Target, the DUF5655 domain-containing protein from Unclassified Archaea, numbered from 1: MWKCPKCRREFLKTKQTHSCNVYPLENHFKNKEYAEKIFKKLVQKIKAFGKVKIDSVQCCIHLVDKSTFAAVWPQKTGLKMDFRLNYDMNNPRIMKKIKMSKNAYLYYLEISTENDIDKELLKWIKESRQRNA
Starting binder, a nanobody, numbered sequentially from 1 rather than by an antibody scheme: QVQLQESGGGSVQAGGSLRLSCVASGSISIILLDDWYRQAPGKQRELVAGIIYGYLTFYGDFVKGRFTISRDNAKNTVYLQMDSLKPEDTAVYYCAAMALSPGRPAKDYWGHGTQVTVSS

Here is the predicted structure of the unmutated complex.
């Protein structure tokens, strides 16, 4: 685990590229009020599992425990989101899958309604959090 | 170091109201997240409400519009306005914050808790 000497944020990788400045969270939701509503529900559900830090950076919103376990991009129609698992899987909800290494896969999906924040999605997010803890 | 101190707890009859306050003090650059949690005897601690970046609020499902979280940035104080209280709201209420201090990583800090008791 590496701490940035400027902002003191913690990362898994030494000298990981990032923005040291806190990016205003409301800027991510400007003209995206629907996405804001969904994000409120997502955070509520995820925090039921335990502590979660919200790190708003220029590109996106990171969900963090000891390290980033998910990233969120607000859209006009909802949220684009990624998470990481240590296994290969296929699921019709997955828009994109990237093999990062032998035991690391990055998955992207969209959350279009609050009902998309279901037990299946929460299970994947919880697994991602546990692997990056 | 950052210290969190809750106040405003006490006893109230069902249907009544209380306003909890949590003051953050110490070496604080910025508070990124403020949460209220509660824990009743023999129960798991559960999220009541949170406010992210002083902007985006969210609530536990059991709140059902009865509680309101807010923040005074100038005073580093977060509030929980609790209305239409029920006996099942009886618990110790804790504030928590994620804060940046000069020369230190962002950390989670917890208050010591304040008792809320709602009589039927």
């Amino acid at each position: 685990m590496w701490k940035c000497p400027k902002c003191r944020r913690e990362f898994l990788k030494t000298k990981q590229t990032h923005s040291c400045n806190v990016y205003p969270l409301e800027n991510h939701f400007k003209n995206k009020e629907y996405a804001e509503k969904i994000f409120k529900k997502l955070v509520q559900k995820i925090k039921a599992f335990g502590k979660v830090k919200i790190d708003s950076v220029q590109c996106c919103i990171h969900l963090v425990d000891k390290s980033t376990f998910a990233a969120v991009w607000p859209q006009k129609t909802g949220l684009k989101m990624d998470f990481r698992l240590n296994y290969d899987m296929n699921n019709p909800r997955i828009m994109k899958k990237i093999k990062m290494s032998k035991n690391a896969y990055l998955y992207y999906l969209e959350i279009s309604t609050e009902n998309d924040i279901d037990k299946e999605l929460l299970k994947w997010i919880k697994e991602s959090r546990q692997r990056n803890a | 170091q950052v210290q969190l101190q809750e106040s405003g707890g006490g006893s109230v009859q069902a249907g009544g109201s209380l306003r909890l306050s949590c003051v953050a003090s110490g070496s604080i650059s910025i508070i990124l997240l403020d949460d209220w949690y509660r824990q009743a005897p023999g129960k798991q601690r559960e999220l009541v409400a949170g406010i992210i970046y002083g902007y985006l609020t969210f609530y536990g499902d059991f709140v059902k519009g009865r509680f309101t979280i807010s923040r005074d940035n100038a005073k580093n104080t977060v509030y929980l306005q609790m209305d239409s209280l029920k006996p099942e709201d009886t618990a110790v209420y804790y504030c928590a914050a994620m804060a940046l201090s000069p020369g230190r990583p962002a950390k989670d800090y917890w208050g010591h808790g304040t008792q809320v008791t709602v009589s039927s």

The structures and binding effects described here are all computed; they are plausible, but nothing has been measured, and whether any of these designs really binds is unknown.

**Round 1: Y55L**

Y55 sits in the binder's CDR2, where it lies against L25, E26 and E36 of the target and hydrogen-bonds to E36. The swap puts leucine there. Y55L is predicted to bind far worse, so the starting design remains the parent. The model finds no reliable placement for the variant, leaving no new contacts to read. A likely reason is that leucine, though nonpolar enough for L25, cannot hydrogen-bond to E36.

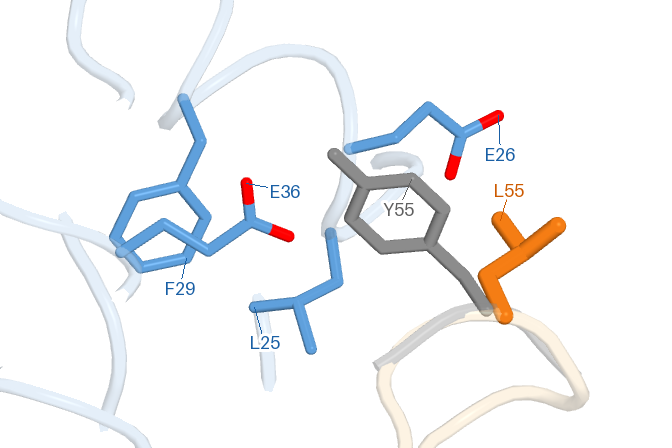
Y55L beside target residues L25, E26, F29 and E36, with the old side chain in gray, the new one in orange and the target in blue. Dashes in these pictures mark polar contacts in a single prediction; the text counts only contacts that most of the models share.

**Round 2: I52G**

I52, also in CDR2, fits among the target's L25, V43 and I54, a nonpolar patch. Glycine removes its side chain altogether. The calculation strongly disfavors I52G, and the parent stands. The binder's position on the target becomes uncertain, probably because nothing is left at 52 to cover that patch.

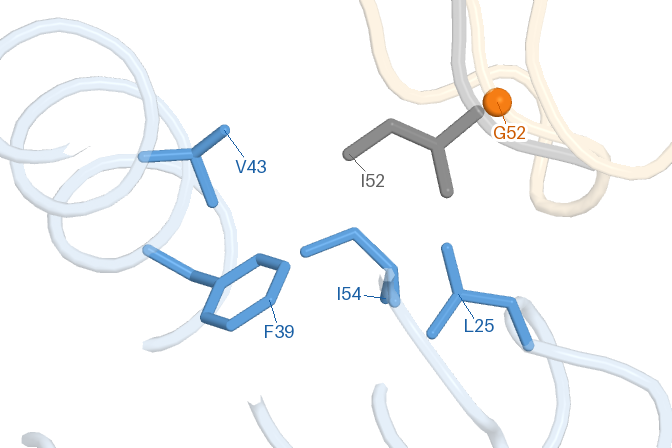
I52G, laid onto the earlier design's pose, near target residues L25, F39, V43 and I54.

**Round 3: T57Q**

T57 lies in CDR2 at the edge of the interface, making only slight contact with the target's K40. Glutamine is longer and still uncharged. T57Q ranks higher and becomes the new parent. Yet Q57 touches K40 as lightly as threonine did; the visible gain is elsewhere, where the binder's L33 now rests against the target's K47. The contacts at 57 do not explain the improvement.

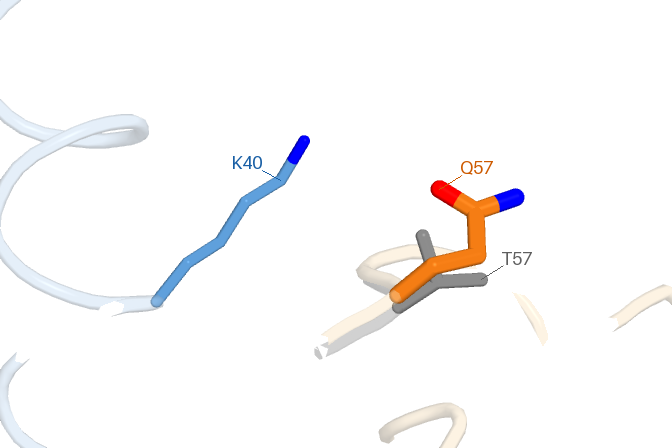
T57Q beside target residue K40.

**Round 4: I52F**

This swap returns to I52, still set against the target's L25, V43 and I54, and brings in a larger, aromatic side chain. I52F is predicted to be strongly deleterious, and the parent is kept. Again the model cannot place the binder with confidence. Phenylalanine is nonpolar, so size is the likelier problem: the space that glycine leaves empty may be too tight for a ring.

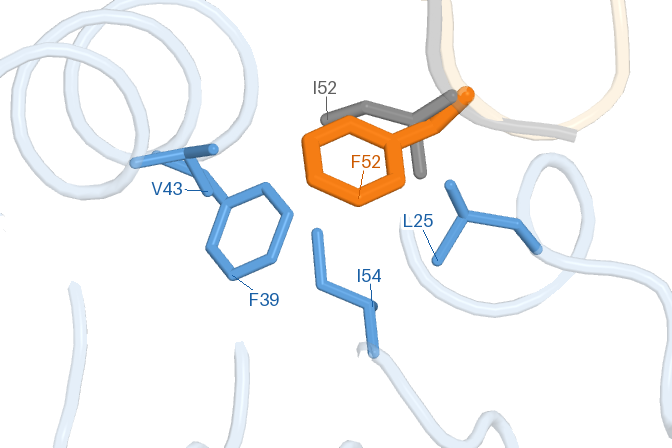
I52F, laid onto the earlier design's pose, near target residues L25, F39, V43 and I54.

**Round 5: L56R**

L56 in CDR2 touches the target's L25, E36, F39 and K40, a mostly greasy spot with one acid and one base at its rim. Arginine is long and positively charged. By the calculation, L56R ranks far lower than the parent, which carries on unchanged. No dependable interface is modelled. Arginine could in principle pair with E36, but burying its charge beside L25 and F39, close to K40, is probably costly.

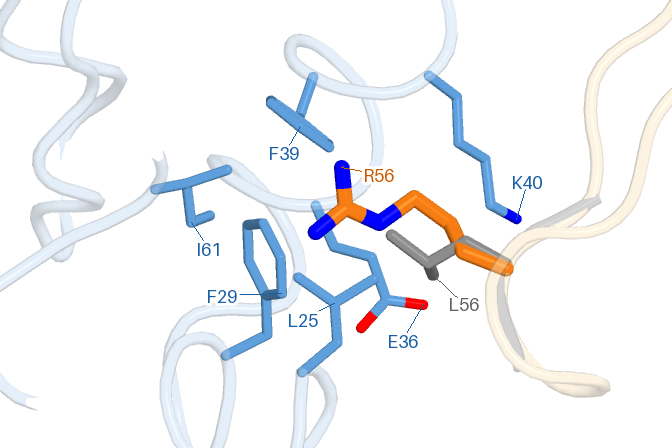
L56R, laid onto the earlier design's pose, near target residues L25, F29, E36, F39, K40 and I61.

**Round 6: M98L**

M98, in CDR3, lies against the target's K53. Leucine is similarly nonpolar but branched and less flexible. M98L is predicted to bind worse, and the parent stays. L98 still meets K53, so the listed contacts do not account for the drop; methionine's longer, more supple chain may simply suit the lysine better.

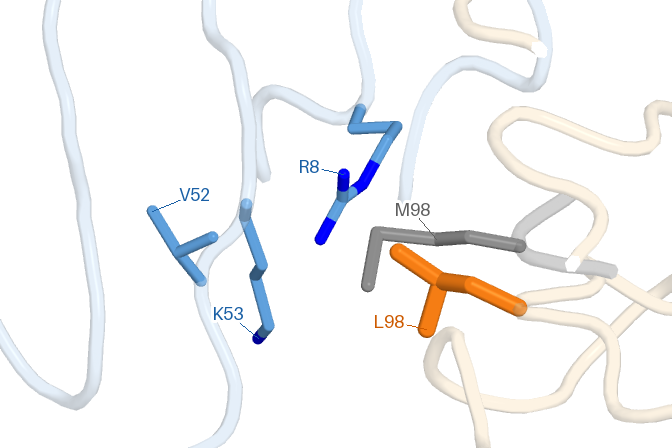
M98L near target residues R8, V52 and K53.

**Round 7: F58V**

F58 in CDR2 spreads over the target's K40, V43, Q44 and K47. Valine is nonpolar too, but much smaller and not aromatic. F58V is predicted to be highly beneficial, and it becomes the parent. V58 itself keeps only K40. Elsewhere, L33 moves from K47 to K53 and I54 on the target, and the binder's D35 gains a salt bridge with K51. The smaller side chain may let the two surfaces settle together better, repaying the contact lost at 58.

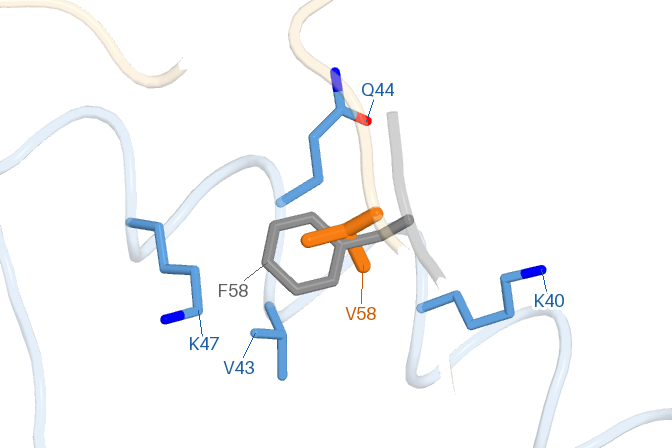
F58V beside target residues K40, V43, Q44 and K47.

**Round 8: P105R**

P105, in CDR3, rests on the target's F11 and Q16. Arginine replaces a compact nonpolar residue with a long charged one. P105R ranks lower, and the parent is retained. R105 finds no lasting partner on the target, and the binder's Y37 loses hydrogen bonds to the backbone of K47 and K51, while L47 leaves Q44. The likely cause is the loss of proline's nonpolar contact.

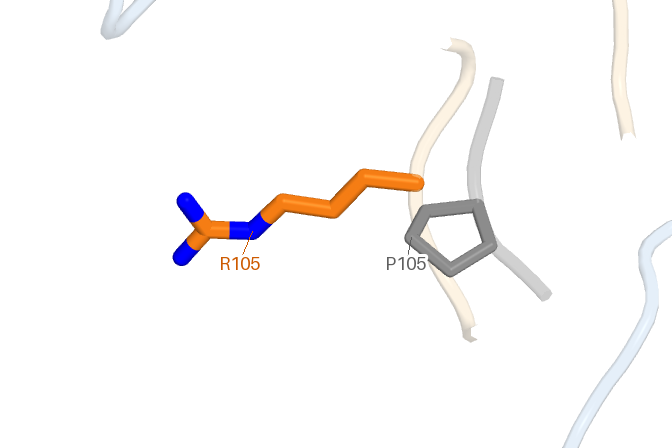
P105R, with the old binder laid onto the new pose; no target residue is close enough to be drawn.

**Round 9: G103S**

G103 is in the same CDR3 loop but has no steady contact with the target. Serine adds a small polar side chain. The calculation disfavors G103S, so the parent does not change. S103 makes no lasting contact either; the losses are at a distance, where Y37 gives up its hydrogen bond to the backbone of the target's K51 and A96 no longer touches that lysine. Serine may restrict a loop that uses glycine's flexibility.

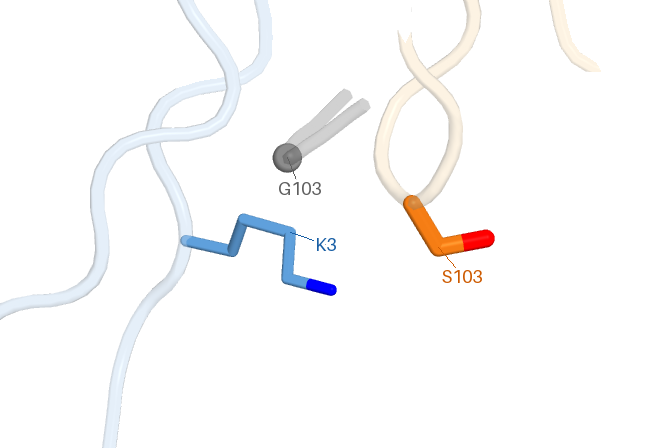
G103S, with target residue K3 nearby.

**Round 10: P105N**

P105 still rests on the target's F11 and Q16, and this time asparagine, small, polar and uncharged, takes its place. P105N is predicted to bind far worse, and the parent remains. N105 holds nothing on the target. The binder also loses D35's salt bridge with K51, Y37's hydrogen bond to the backbone of K51, and the contact between D108 and K53. As with arginine, a polar side chain probably cannot replace proline's nonpolar surface.

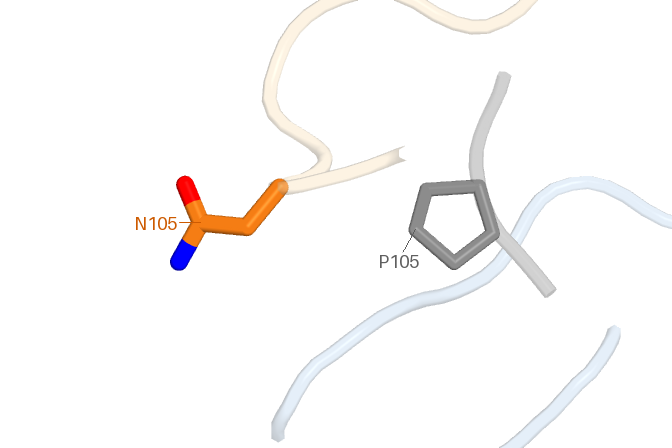
P105N, with the old binder laid onto the new pose; no target residue is close enough to be drawn.

**Round 11: Y59G**

Y59, at the end of CDR2, meets the target through its backbone, which hydrogen-bonds to Q44. Glycine deletes the side chain but can keep that bond. Y59G is predicted to be deleterious, and the parent stays in place. The bond to Q44 survives and Q57's backbone gains one to K40, but L56 loses its contact with L25. Glycine's added flexibility may loosen this stretch.

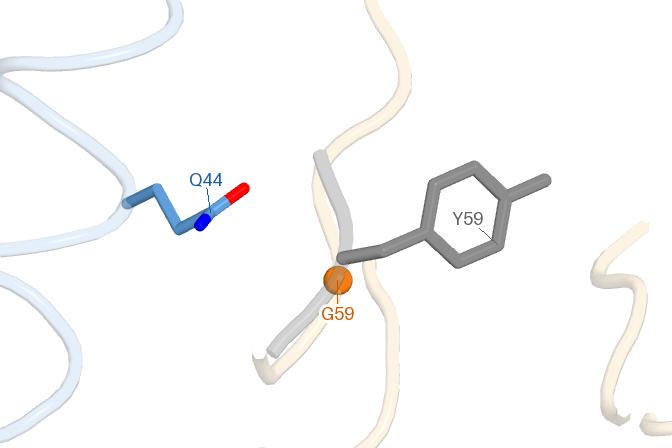
Y59G beside target residue Q44.

**Round 12: Y55H**

In the present parent, Y55 touches E26 and E36 of the target and hydrogen-bonds to E36. Histidine keeps a ring and some polarity but is smaller and has no hydroxyl. Y55H ranks far lower, and the parent is unchanged. The modelled complex loses its definition, so no replacement contacts can be named. A smaller polar ring is apparently not enough here.

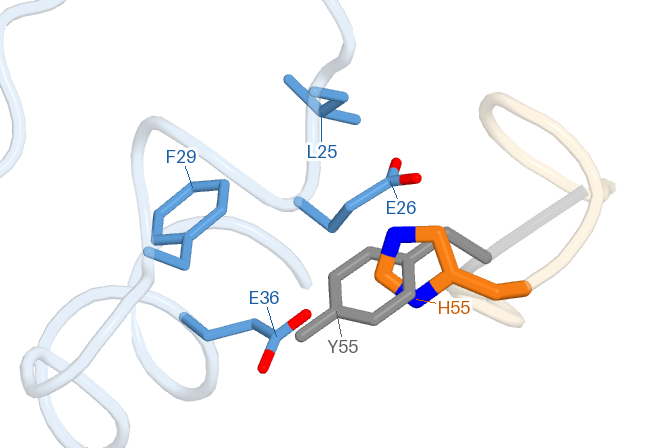
Y55H near target residues L25, E26, F29 and E36.

**Round 13: L56V**

L56 again touches the target's L25, E36, F39 and K40. Valine keeps the nonpolar character but is one carbon shorter. Even so, L56V is predicted to be strongly deleterious, and the parent goes forward as it was. The binder has no clear seat on the target. Valine probably fills the space beside L25 and F39 less well.

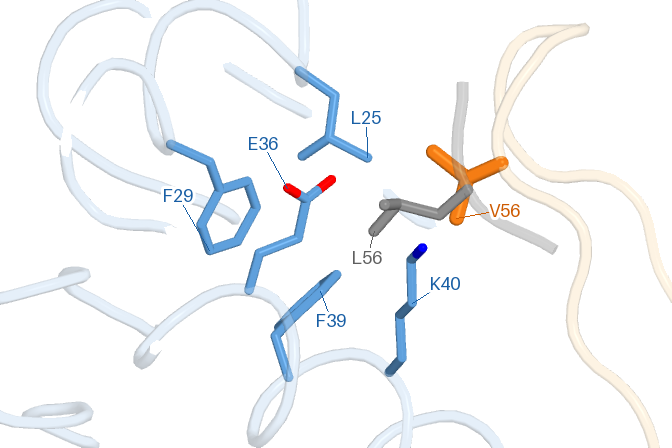
L56V near target residues L25, F29, E36, F39 and K40.

**Round 14: Y53F**

Y53 in CDR2 lies against the target's V22, L25, I54 and S56, and its side chain hydrogen-bonds to the backbone of I54 and S56. Phenylalanine keeps the ring and drops only the hydroxyl. The calculation places Y53F far below the parent, which is kept. With no trustworthy arrangement to inspect, the lost hydroxyl, and the hydrogen bonds it allowed, is the natural suspect.

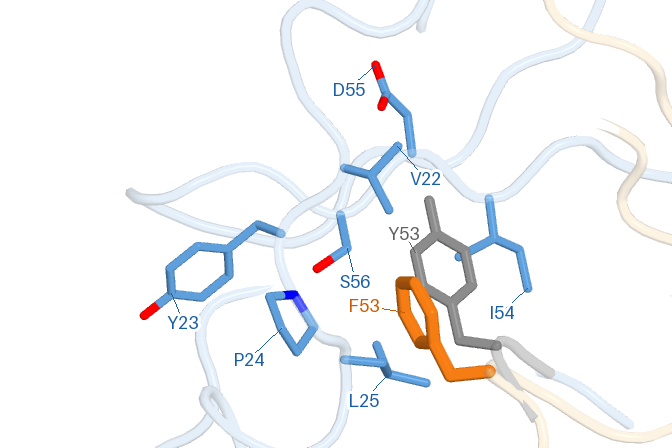
Y53F, laid onto the earlier design's pose, near target residues V22, Y23, P24, L25, I54, D55 and S56.

**Round 15: A106L**

A106, in CDR3, only grazes the target's K53. Leucine extends this small nonpolar side chain. A106L is favored by the calculation and becomes the parent. L106 now lies against the target's D55, Y37 contacts G50 and hydrogen-bonds to its backbone, and I52 reaches K47. In exchange, L56 leaves L25 and D61 loses its salt bridge with K41. The larger side chain probably helps by filling space that alanine left open.

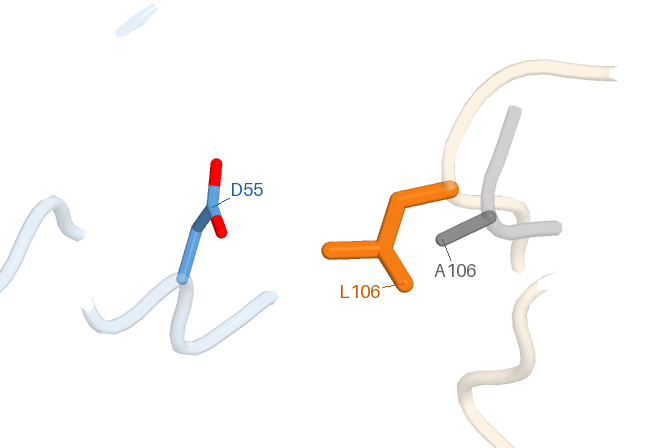
A106L beside target residue D55.

**Round 16: Y55S**

Y55 now touches the target's L25, E26 and E36, with its hydrogen bond to E36 intact. Serine retains a hydroxyl but loses the ring and most of the size. Y55S is predicted to bind far worse, and the parent holds. S55 has no lasting contact, and Y37 loses its hydrogen bonds to the backbone of G50 and K51 along with its packing against K51. A hydroxyl without tyrosine's bulk seems to be too little.

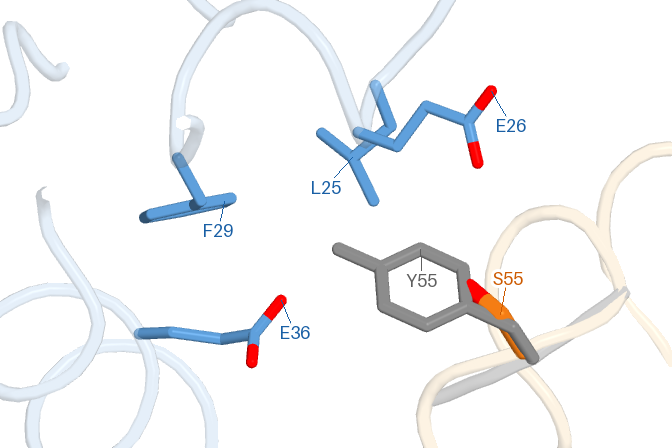
Y55S near target residues L25, E26, F29 and E36.

**Round 17: Y59N**

Y59 still relies on its backbone hydrogen bond to the target's Q44. Asparagine is smaller and polar, without glycine's extra freedom. Y59N is predicted to be neutral, so the parent is not replaced. The bond to Q44 is kept, which fits a position where the side chain itself matters little.

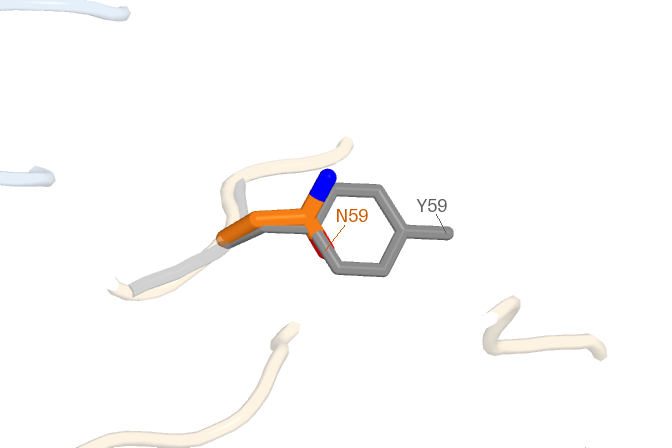
Y59N, with no target residue close enough to be drawn.

**What this target wants from a binder**

The last parent, T57Q/F58V/A106L, is the best design of the series and is predicted to bind far better than the start.

Final binder: QVQLQESGGGSVQAGGSLRLSCVASGSISIILLDDWYRQAPGKQRELVAGIIYGYLQVYGDFVKGRFTISRDNAKNTVYLQMDSLKPEDTAVYYCAAMALSPGRPLKDYWGHGTQVTVSS

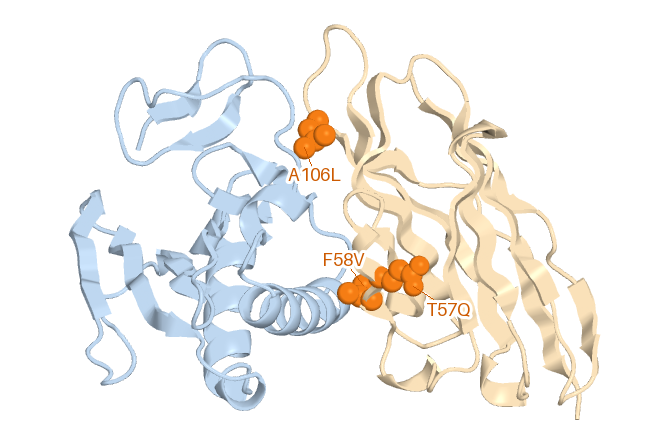
The whole final complex, with the target in pale blue, the binder in pale orange and the side chains that differ from the start as orange spheres.

The predictions favor a CDR2 that fits closely over the target's L25, E36, F39, V43 and I54. Position 52 wants a mid-sized nonpolar side chain: glycine and phenylalanine both fail in the model. Position 56 wants leucine, not shorter valine or charged arginine. Tyrosine is favored at 53 for its hydroxyl and at 55 for ring and hydroxyl together, since leucine, histidine and serine all fall far short there. Valine is preferred to phenylalanine at 58, and glutamine to threonine at 57, though the contacts leave the latter unexplained. Position 59 tolerates asparagine but not glycine.

In CDR3, the predictions favor leucine at 106, methionine at 98, glycine at 103 and proline at 105, where both polar replacements lose ground. Around the target's lysines, the binder's acids D35, D61 and D108 form salt bridges in the final model; they were never varied, so keeping them is a sensible inference, not a tested lesson. Best avoided are buried positive charge at 56, and changes of size or polarity at the tightly fitted CDR2 positions.